The site on this target, a D-galactoside-specific lectin-like protein from the clam Mya arenaria, poses a mixed chemical problem. An exposed strand edge offers backbone hydrogen bonds, but its side chains run from acidic to greasy within a few residues, and a proline-rich loop lies alongside. A minibinder of 63 residues has to meet all of these at once. Every structure and effect here is computational, with a predicted interface score deciding each outcome in place of an assay.

Target sequence: MESLLKANQKQGLDTITELASRIEFRLTAIQHELENLKNITEDAIICEGLKGHIQCSPGQKISVYNANYGRTNNGTICPPGPTSNPNCRAADSYTSIYNACNNKQRCDLAANNRVYGDPCPGTYKYIEVKFACLWE

Starting binder: LRLRLRRFIYFYSANAGIEPEYRERELRRLLLEKGAVAIAGSYVEYDKDNNTYIITIYYYVAV

Predicted starting complex, target first:
Amino acid sequence: MESLLKANQKQGLDTITELASRIEFRLTAIQHELENLKNITEDAIICEGLKGHIQCSPGQKISVYNANYGRTNNGTICPPGPTSNPNCRAADSYTSIYNACNNKQRCDLAANNRVYGDPCPGTYKYIEVKFACLWE
Amino acid sequence: LRLRLRRFIYFYSANAGIEPEYRERELRRLLLEKGAVAIAGSYVEYDKDNNTYIITIYYYVAV
């Protein structure tokens, strides 16, 4: 009598568990699509001389909107060093960063003149990447 | 008024001699000066392999 009751309860629990897992998977997929529609922009800065990275959550990929190695801000971004020239752009840095990062879950970046050239000698430079993390 | 959440991520050297909590406050102020409506939150991480502080700031903008 008790073993028949336990067998019926286990079968019911297994069915409910499977349904709950399928519902959770579908809800997660819907949430991911809604998050992608928001088109949230992220901005990452890596000061000259450093290695840094940009990284999305597992299951997401980087979508690069803009990128530069140089200086486009003459304020408090990346002191200490000369910050007075806000018109400093390494010509190919967008393409290099895009190719390194776009559609990746993570990319590592080195902010130095060897990688991108020196577009403005005597100016302390940085990598800036504007991107979004999108679900597949 | 609709608000959109954004994330700002900032890597700088611990050798720069700038205290990370001070830099965090300075960057929060800069984002507000540049048009952020509000700061949602922020935190500091330390990467010992590269001797680097990483400051992450979540903030709202109007759309």

The binder's first strand pairs with the target's edge from Asp43 to Cys47, and its helix lies against the target loop from Thr76 to Pro79. Each mutant is made from the working design, the best so far, and compared with it. Substitutions always refer to binder residues.

## Mutant 1: Lys34→Arg

Lys34, in the helix, only grazes target Asn73. The score finds the mutant about equal, so the working design stands. Arginine makes a hydrogen bond to Asn73, but this peripheral contact seems to be worth little.

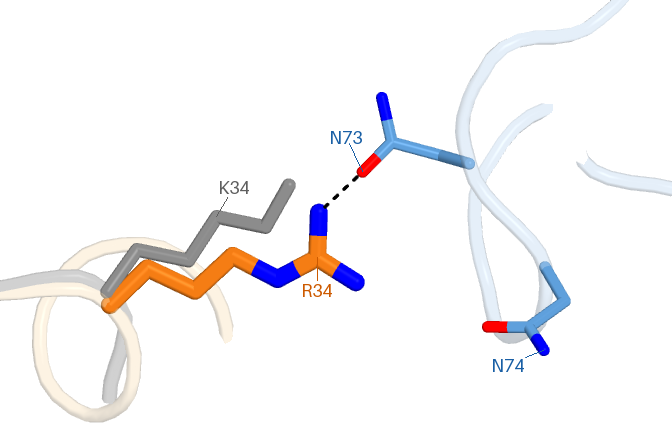
Lys34→Arg near target Asn73 and Asn74, with the old side chain gray, the new one orange and target residues blue. Dashes in these pictures mark polar contacts in a single prediction; the text counts only contacts that most of the models share.

## Mutant 2: Phe8→Trp

Phe8, on the pairing strand, rests against target Asp43 and Ile45. The mutant is inferior by the score and is dropped. Tryptophan keeps both contacts and reaches target Ile77, while binder Arg6 gains a hydrogen bond to target Thr41. These gains do not explain the result; the larger ring may simply fit less comfortably.

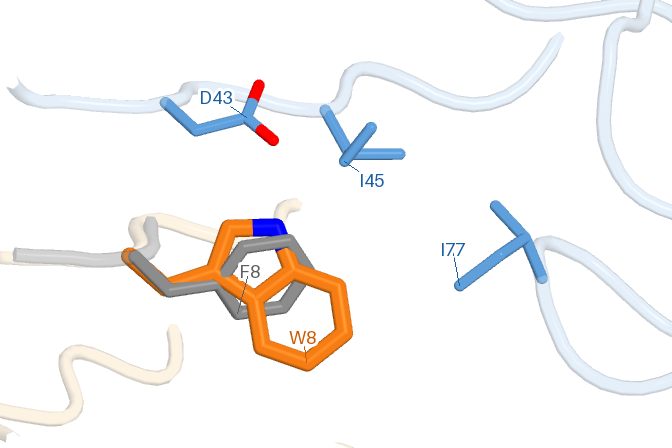
Phe8→Trp with target Asp43, Ile45 and Ile77.

## Mutant 3: Arg23→Met

From the helix, Arg23 lies against target Thr76 and Pro79 and donates a hydrogen bond to the Thr76 backbone. By the score the mutant is superior, and it becomes the working design. Methionine keeps only the Pro79 contact, but binder Leu30 now meets Thr76 and binder Arg7 adds a backbone hydrogen bond to target Thr41. A neutral, flexible side chain probably suits this largely nonpolar loop and lets the binder settle.

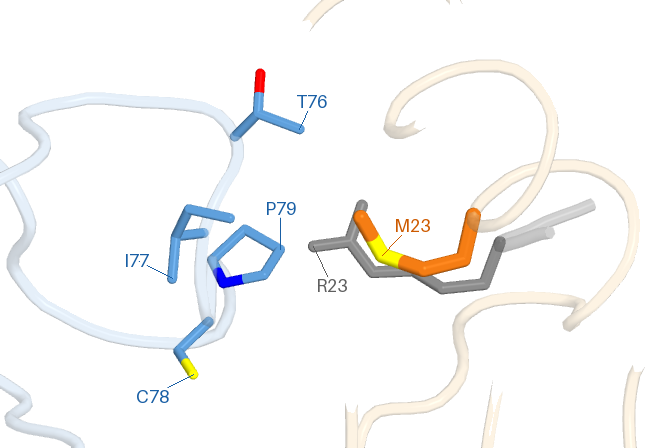
Arg23→Met beside the target loop from Thr76 to Pro79.

## Mutant 4: Leu3→Val

Leu3, at the start of the pairing strand, has no lasting contact with the target. The score is essentially unchanged, and leucine stays. Backbone hydrogen bonds to target His32 and Asn36 appear with valine, but this end of the strand apparently contributes little.

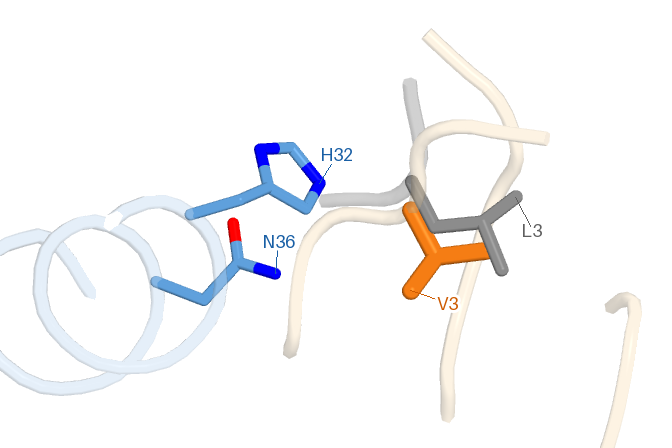
Leu3→Val near target His32 and Asn36.

## Mutant 5: Tyr10→Trp, Phe11→Glu, Met23→Tyr

Tyr10 sits among target Ile45, Cys47, Ile77 and Cys78 and hydrogen-bonds to the Cys78 backbone. Phe11 pairs with the backbone of target Ile45 and Cys47 while covering Ile46, Gly52 and His53. Met23 touches target Pro79. The combination is far inferior by the score and is discarded. The prediction no longer places the binder with confidence. A charge on the Ile46 patch and bulkier rings by the loop are plausible causes, though they cannot be separated.

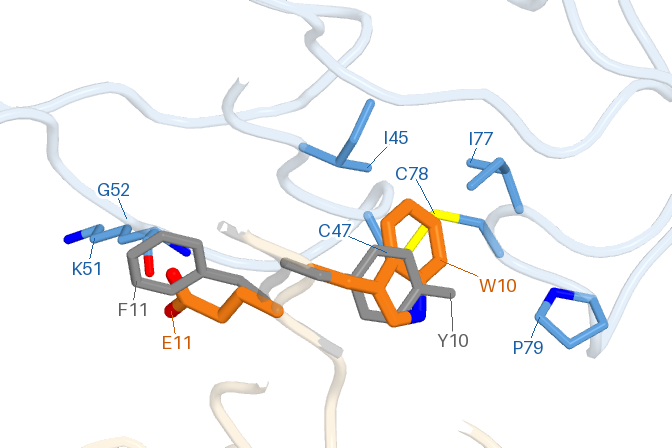
Tyr10→Trp and Phe11→Glu, with the mutant laid onto the earlier design's pose near target Ile45, Cys47, Gly52 and Cys78.

## Mutant 6: Ile9→Thr

Ile9 makes backbone hydrogen bonds to target Asp43 and Ile45, and its side chain leans on Ala44. Threonine proves superior by the score and enters the working design. The contacts are the same, so they offer no explanation. Possibly threonine keeps the branched shape that favors a strand while presenting a more polar surface near the target's acidic residues.

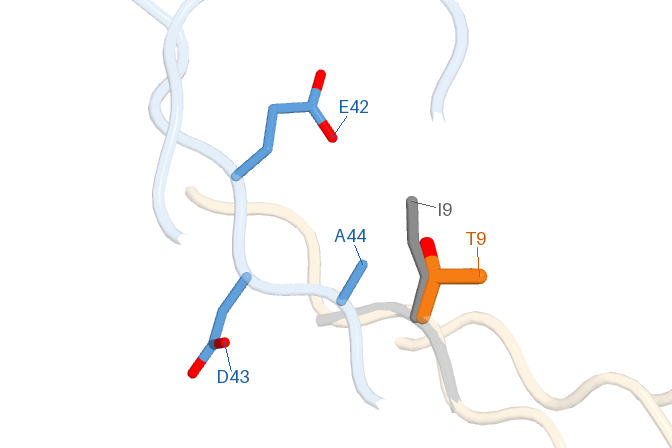
Ile9→Thr with target Glu42, Asp43 and Ala44.

## Mutant 7: Phe8→Thr

The Phe8 ring spans target Asp43 and Ile45. The score rates this mutant inferior, so phenylalanine is retained. Threonine loses Ile45 and only brushes Asp43, and binder Thr9 loses target Ala44. With tryptophan also inferior, the position appears to favor a nonpolar group of about phenylalanine's size.

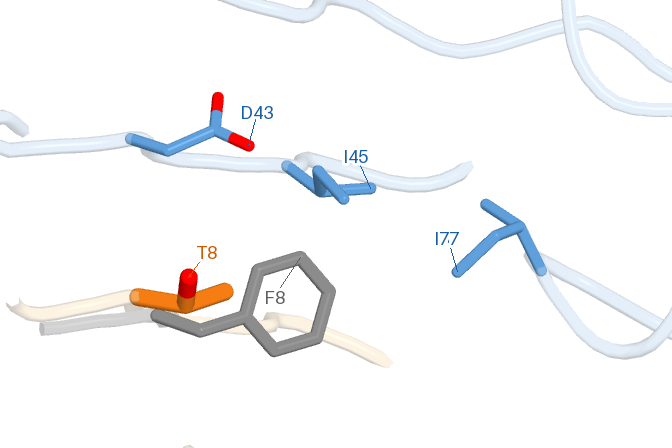
Phe8→Thr with target Asp43, Ile45 and Ile77.

## Mutant 8: Thr9→Lys, Ala38→Arg, Asn50→Glu

Thr9 pairs with the backbone of target Asp43 and Ile45 and touches Ala44. Ala38, in the second strand, and Asn50, in a loop, make no consistent target contact. Together the substitutions are inferior by the score, and none is kept. Lys9 preserves threonine's contacts, Arg38 finds no partner, and Glu50 meets target Lys51. The binder also shifts on the target, which may be the cost, but no single substitution can be blamed.

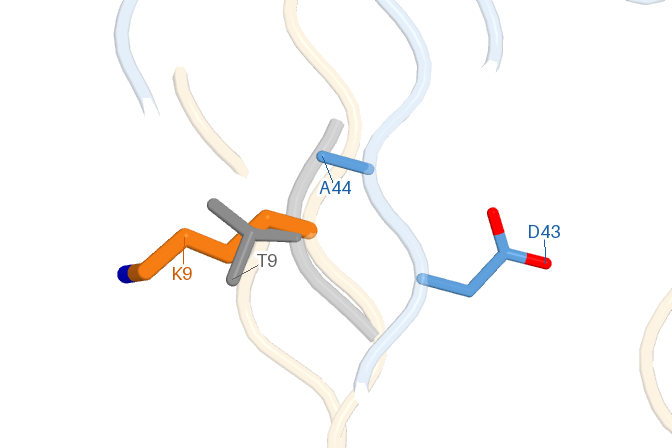
Thr9→Lys near target Asp43 and Ala44, with the old binder laid onto the new pose.

## Mutant 9: Arg2→His, Thr9→Lys, Glu33→Asp

Arg2, near the terminus, and Glu33, in the helix, have no regular target partner. Thr9 is backbone-paired to target Asp43 and Ile45, beside Ala44. This mutant is superior by the score, and all three substitutions pass into the working design. His2 and Asp33 remain out of contact. Lys9 keeps the backbone bonds but leaves Ala44, and binder Arg7 gains target Ile40. A positive charge near target Glu42 and Asp43 could help, although Lys9 forms no salt bridge and was also present in the inferior mutant 8. The credit belongs to the set.

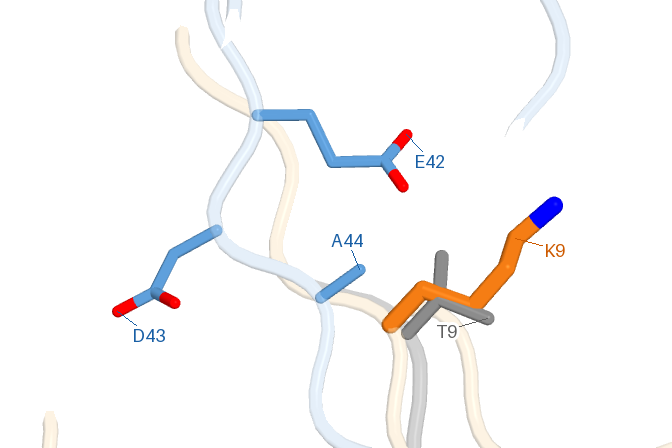
Thr9→Lys with target Glu42, Asp43 and Ala44.

## Mutant 10: Phe11→Ile

Phe11 covers target Ile46, Gly52 and His53, and its backbone bonds to Ile45 and Cys47. By the score, isoleucine is far inferior and is not adopted. Only the Ile45 bond and the Ile46 contact survive. New contacts from binder Lys9 to target Ala44 and binder Thr52 to target Leu50 do not compensate. Being nonpolar is evidently insufficient here, probably because it takes a flat ring to reach across Gly52 to His53.

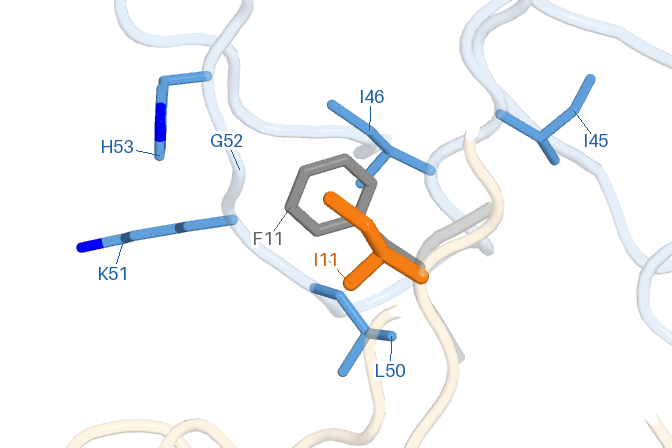
Phe11→Ile with target Ile45, Ile46, Gly52 and His53.

## Mutant 11: Lys9→Ala

Lys9 contacts the target through backbone bonds to Asp43 and Ile45. The mutant comes out far inferior by the score, so lysine stays. Alanine keeps those bonds and touches target Ala44, and binder Met23 sits more steadily on target Pro79. However, binder Arg7 loses both target Ile40 and its backbone bond to Thr41. Alanine favors strands less than isoleucine, threonine or lysine does, which may loosen the pairing, and the lost charge may also matter.

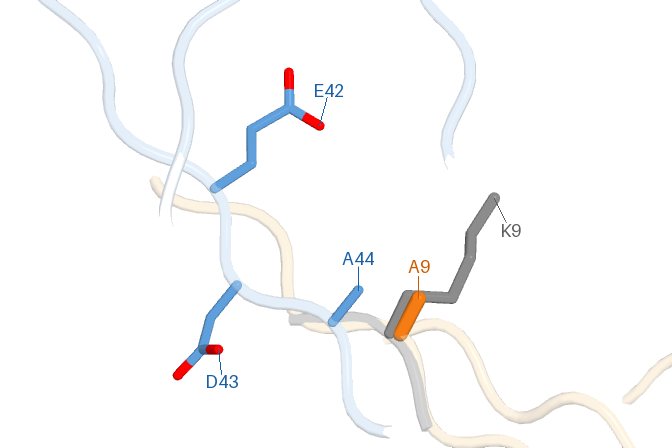
Lys9→Ala with target Glu42, Asp43 and Ala44.

## Mutant 12: Leu5→Phe, Arg7→Asp, Leu30→Ala

Leu5, on the pairing strand, touches target Ile40. Arg7 lies along target Ile40 and Glu42, forms a salt bridge with Glu42, and pairs with the backbone of Thr41 and Asp43. Leu30, in the helix, meets target Thr76 and Ile77. The score judges the trio far inferior, and it is set aside. No reliable binding arrangement emerges. Aspartate would repel Glu42 and alanine would uncover Ile77, but the share of each substitution is unknown.

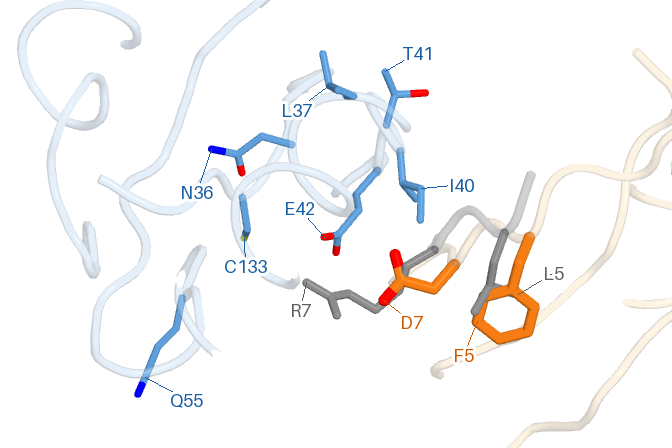
Arg7→Asp and Leu5→Phe near target Ile40, Thr41 and Glu42.

## Mutant 13: Leu5→Ala, Tyr10→Phe, Glu26→Gln

Leu5 rests on target Ile40, and Glu26, in the helix, skims target Thr76. Tyr10 fills the space between the target's strand and loop, bonded to the Cys78 backbone. The result is far inferior by the score, leaving the working design as it is. Ala5 still touches Ile40, Gln26 has no lasting contact, and the binder shifts, with its Met23 steadier on target Pro79. Phe10 keeps all four neighbors of the tyrosine ring but cannot make the hydrogen bond. That hydroxyl is a likely culprit, though its loss is not isolated.

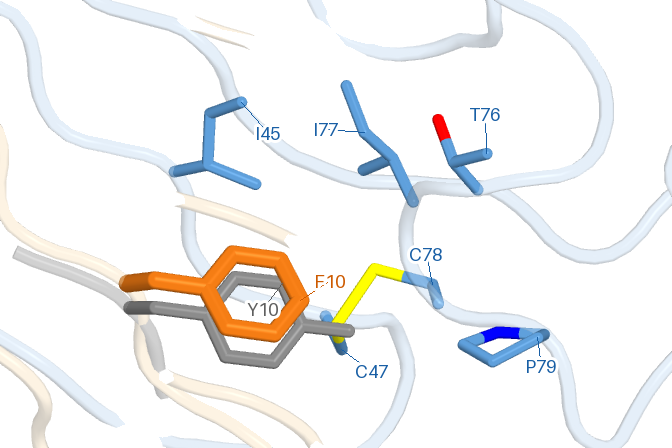
Tyr10→Phe with target Ile45, Cys47, Ile77 and Cys78.

## Mutant 14: Tyr10→Lys

Tyr10 nestles among target Ile45, Cys47, Ile77 and Cys78, its hydroxyl directed at the Cys78 backbone. Lysine is far inferior by the score and is rejected. This one substitution leaves the binder's placement uncertain. A thin, charged side chain presumably cannot replace a ring in so nonpolar a pocket.

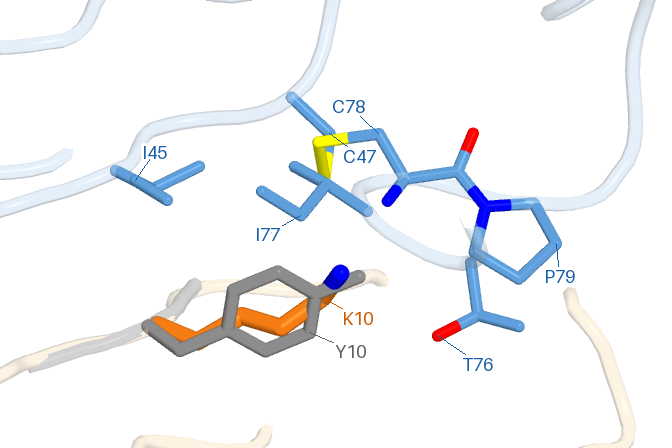
Tyr10→Lys with target Ile45, Cys47, Ile77 and Cys78.

## Mutant 15: Arg7→Lys

Arg7 combines a salt bridge to target Glu42, contact with Ile40 and Glu42, and backbone bonds to Thr41 and Asp43. The score marks the mutant as inferior, and arginine remains. Lysine keeps everything except Ile40, while binder Lys9 picks up target Ala44. Charge alone seems insufficient, and arginine's longer reach and flat end probably let it serve both Ile40 and Glu42.

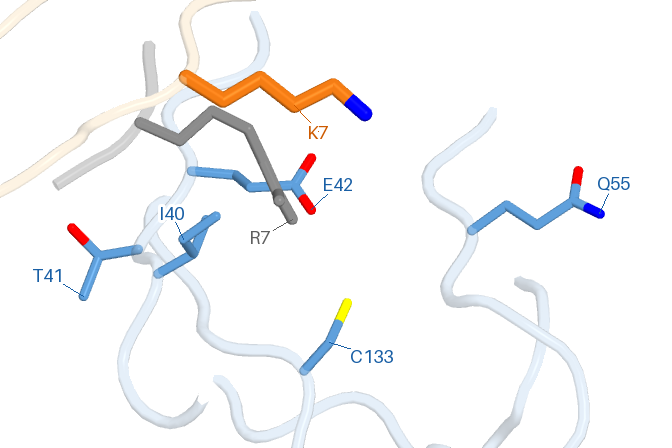
Arg7→Lys with target Ile40, Thr41 and Glu42.

## Mutant 16: Ala38→Tyr

Ala38, in the second strand, lies clear of the target. The score shows no real difference, so alanine is kept. Tyrosine does not engage the target either, which likely explains the tie, although binder Tyr58 now touches target Ile40.

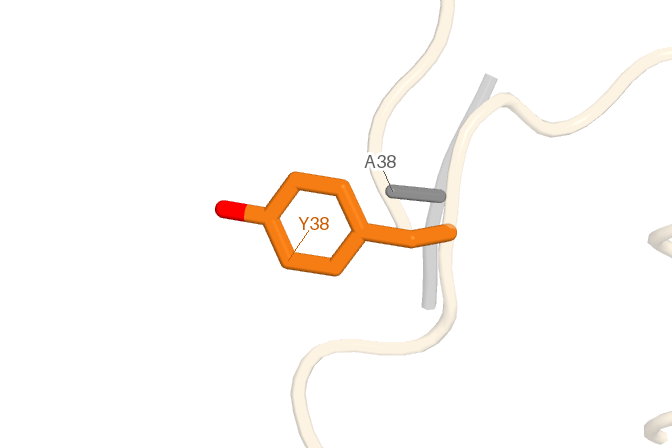
Ala38→Tyr, with no target residue close enough to be drawn.

## Mutant 17: Phe11→Tyr

Phe11 lies over target Ile46, Gly52 and His53, backbone-paired to Ile45 and Cys47. Tyrosine is far inferior by the score, and phenylalanine stays. The pairing and the Ile46 and Gly52 contacts persist, but a hydrogen bond to the His53 backbone replaces the close fit against that residue. Binder Ser13 loses target Leu50, while binder Tyr58 gains target Ile40. The hydroxyl may displace the ring from a snug site at a cost the new bond cannot repay.

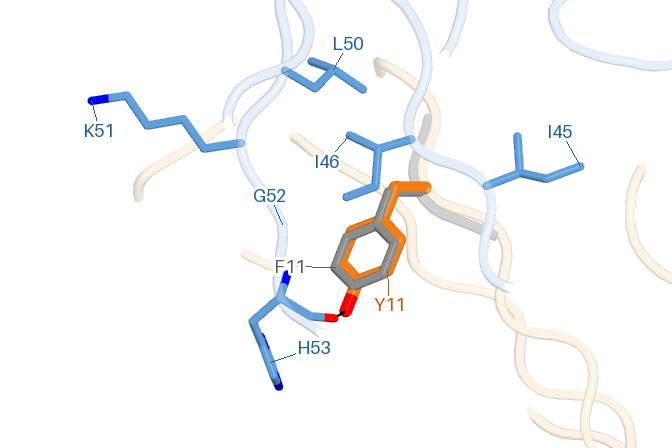
Phe11→Tyr with target Ile46, Leu50, Gly52 and His53.

## The resulting design

The best design overall is mutant 9, which differs from the start by Arg2→His, Ile9→Lys, Arg23→Met and Glu33→Asp. It is far superior to the start by the score, and its interface is predicted with confidence.

Final binder: LHLRLRRFKYFYSANAGIEPEYMERELRRLLLDKGAVAIAGSYVEYDKDNNTYIITIYYYVAV

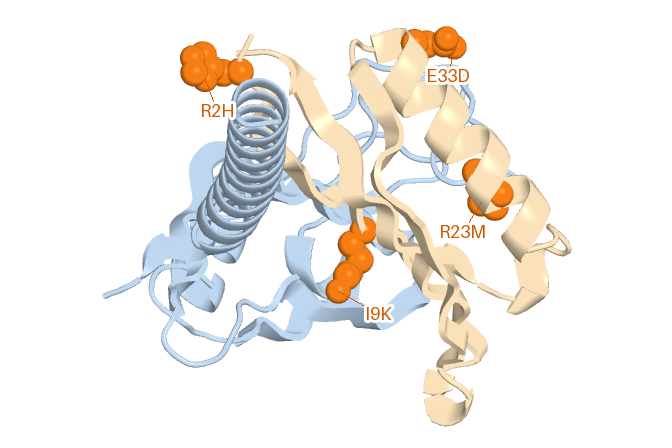
The whole final complex, with the target pale blue, the binder pale orange and the side chains that differ from the start as orange spheres.

## What this target wants

The predictions favor a binder whose residues 7 to 11 pair with the target's strand edge from Thr41 to Cys47. Position 7 does best with arginine, reaching target Ile40 and Glu42, and position 8 with phenylalanine over target Asp43 and Ile45. Position 9 favors a polar residue compatible with a strand: threonine improves on isoleucine, and lysine far outperforms alanine. Position 10 favors tyrosine, with its ring in the nonpolar pocket and its hydroxyl on the target's Cys78 backbone. Position 11 favors plain phenylalanine across target Ile46, Gly52 and His53.

Around this core, binder Leu5 and Ser13 touch target Ile40 and Leu50. Binder Ala16, Ile18 and Leu30 give the target's proline-rich loop nonpolar partners, and methionine is preferred to arginine at nearby position 23.

The predictions argue against resizing the ring at position 8, putting lysine in the pocket at 10, and either removing or hydroxylating the ring at 11. An acid facing target Glu42 is also suspect, though it appears only in combination. Substitutions at peripheral positions 3, 34 and 38 change little on their own, and an extra hydrogen bond or contact is no guarantee of stronger predicted binding.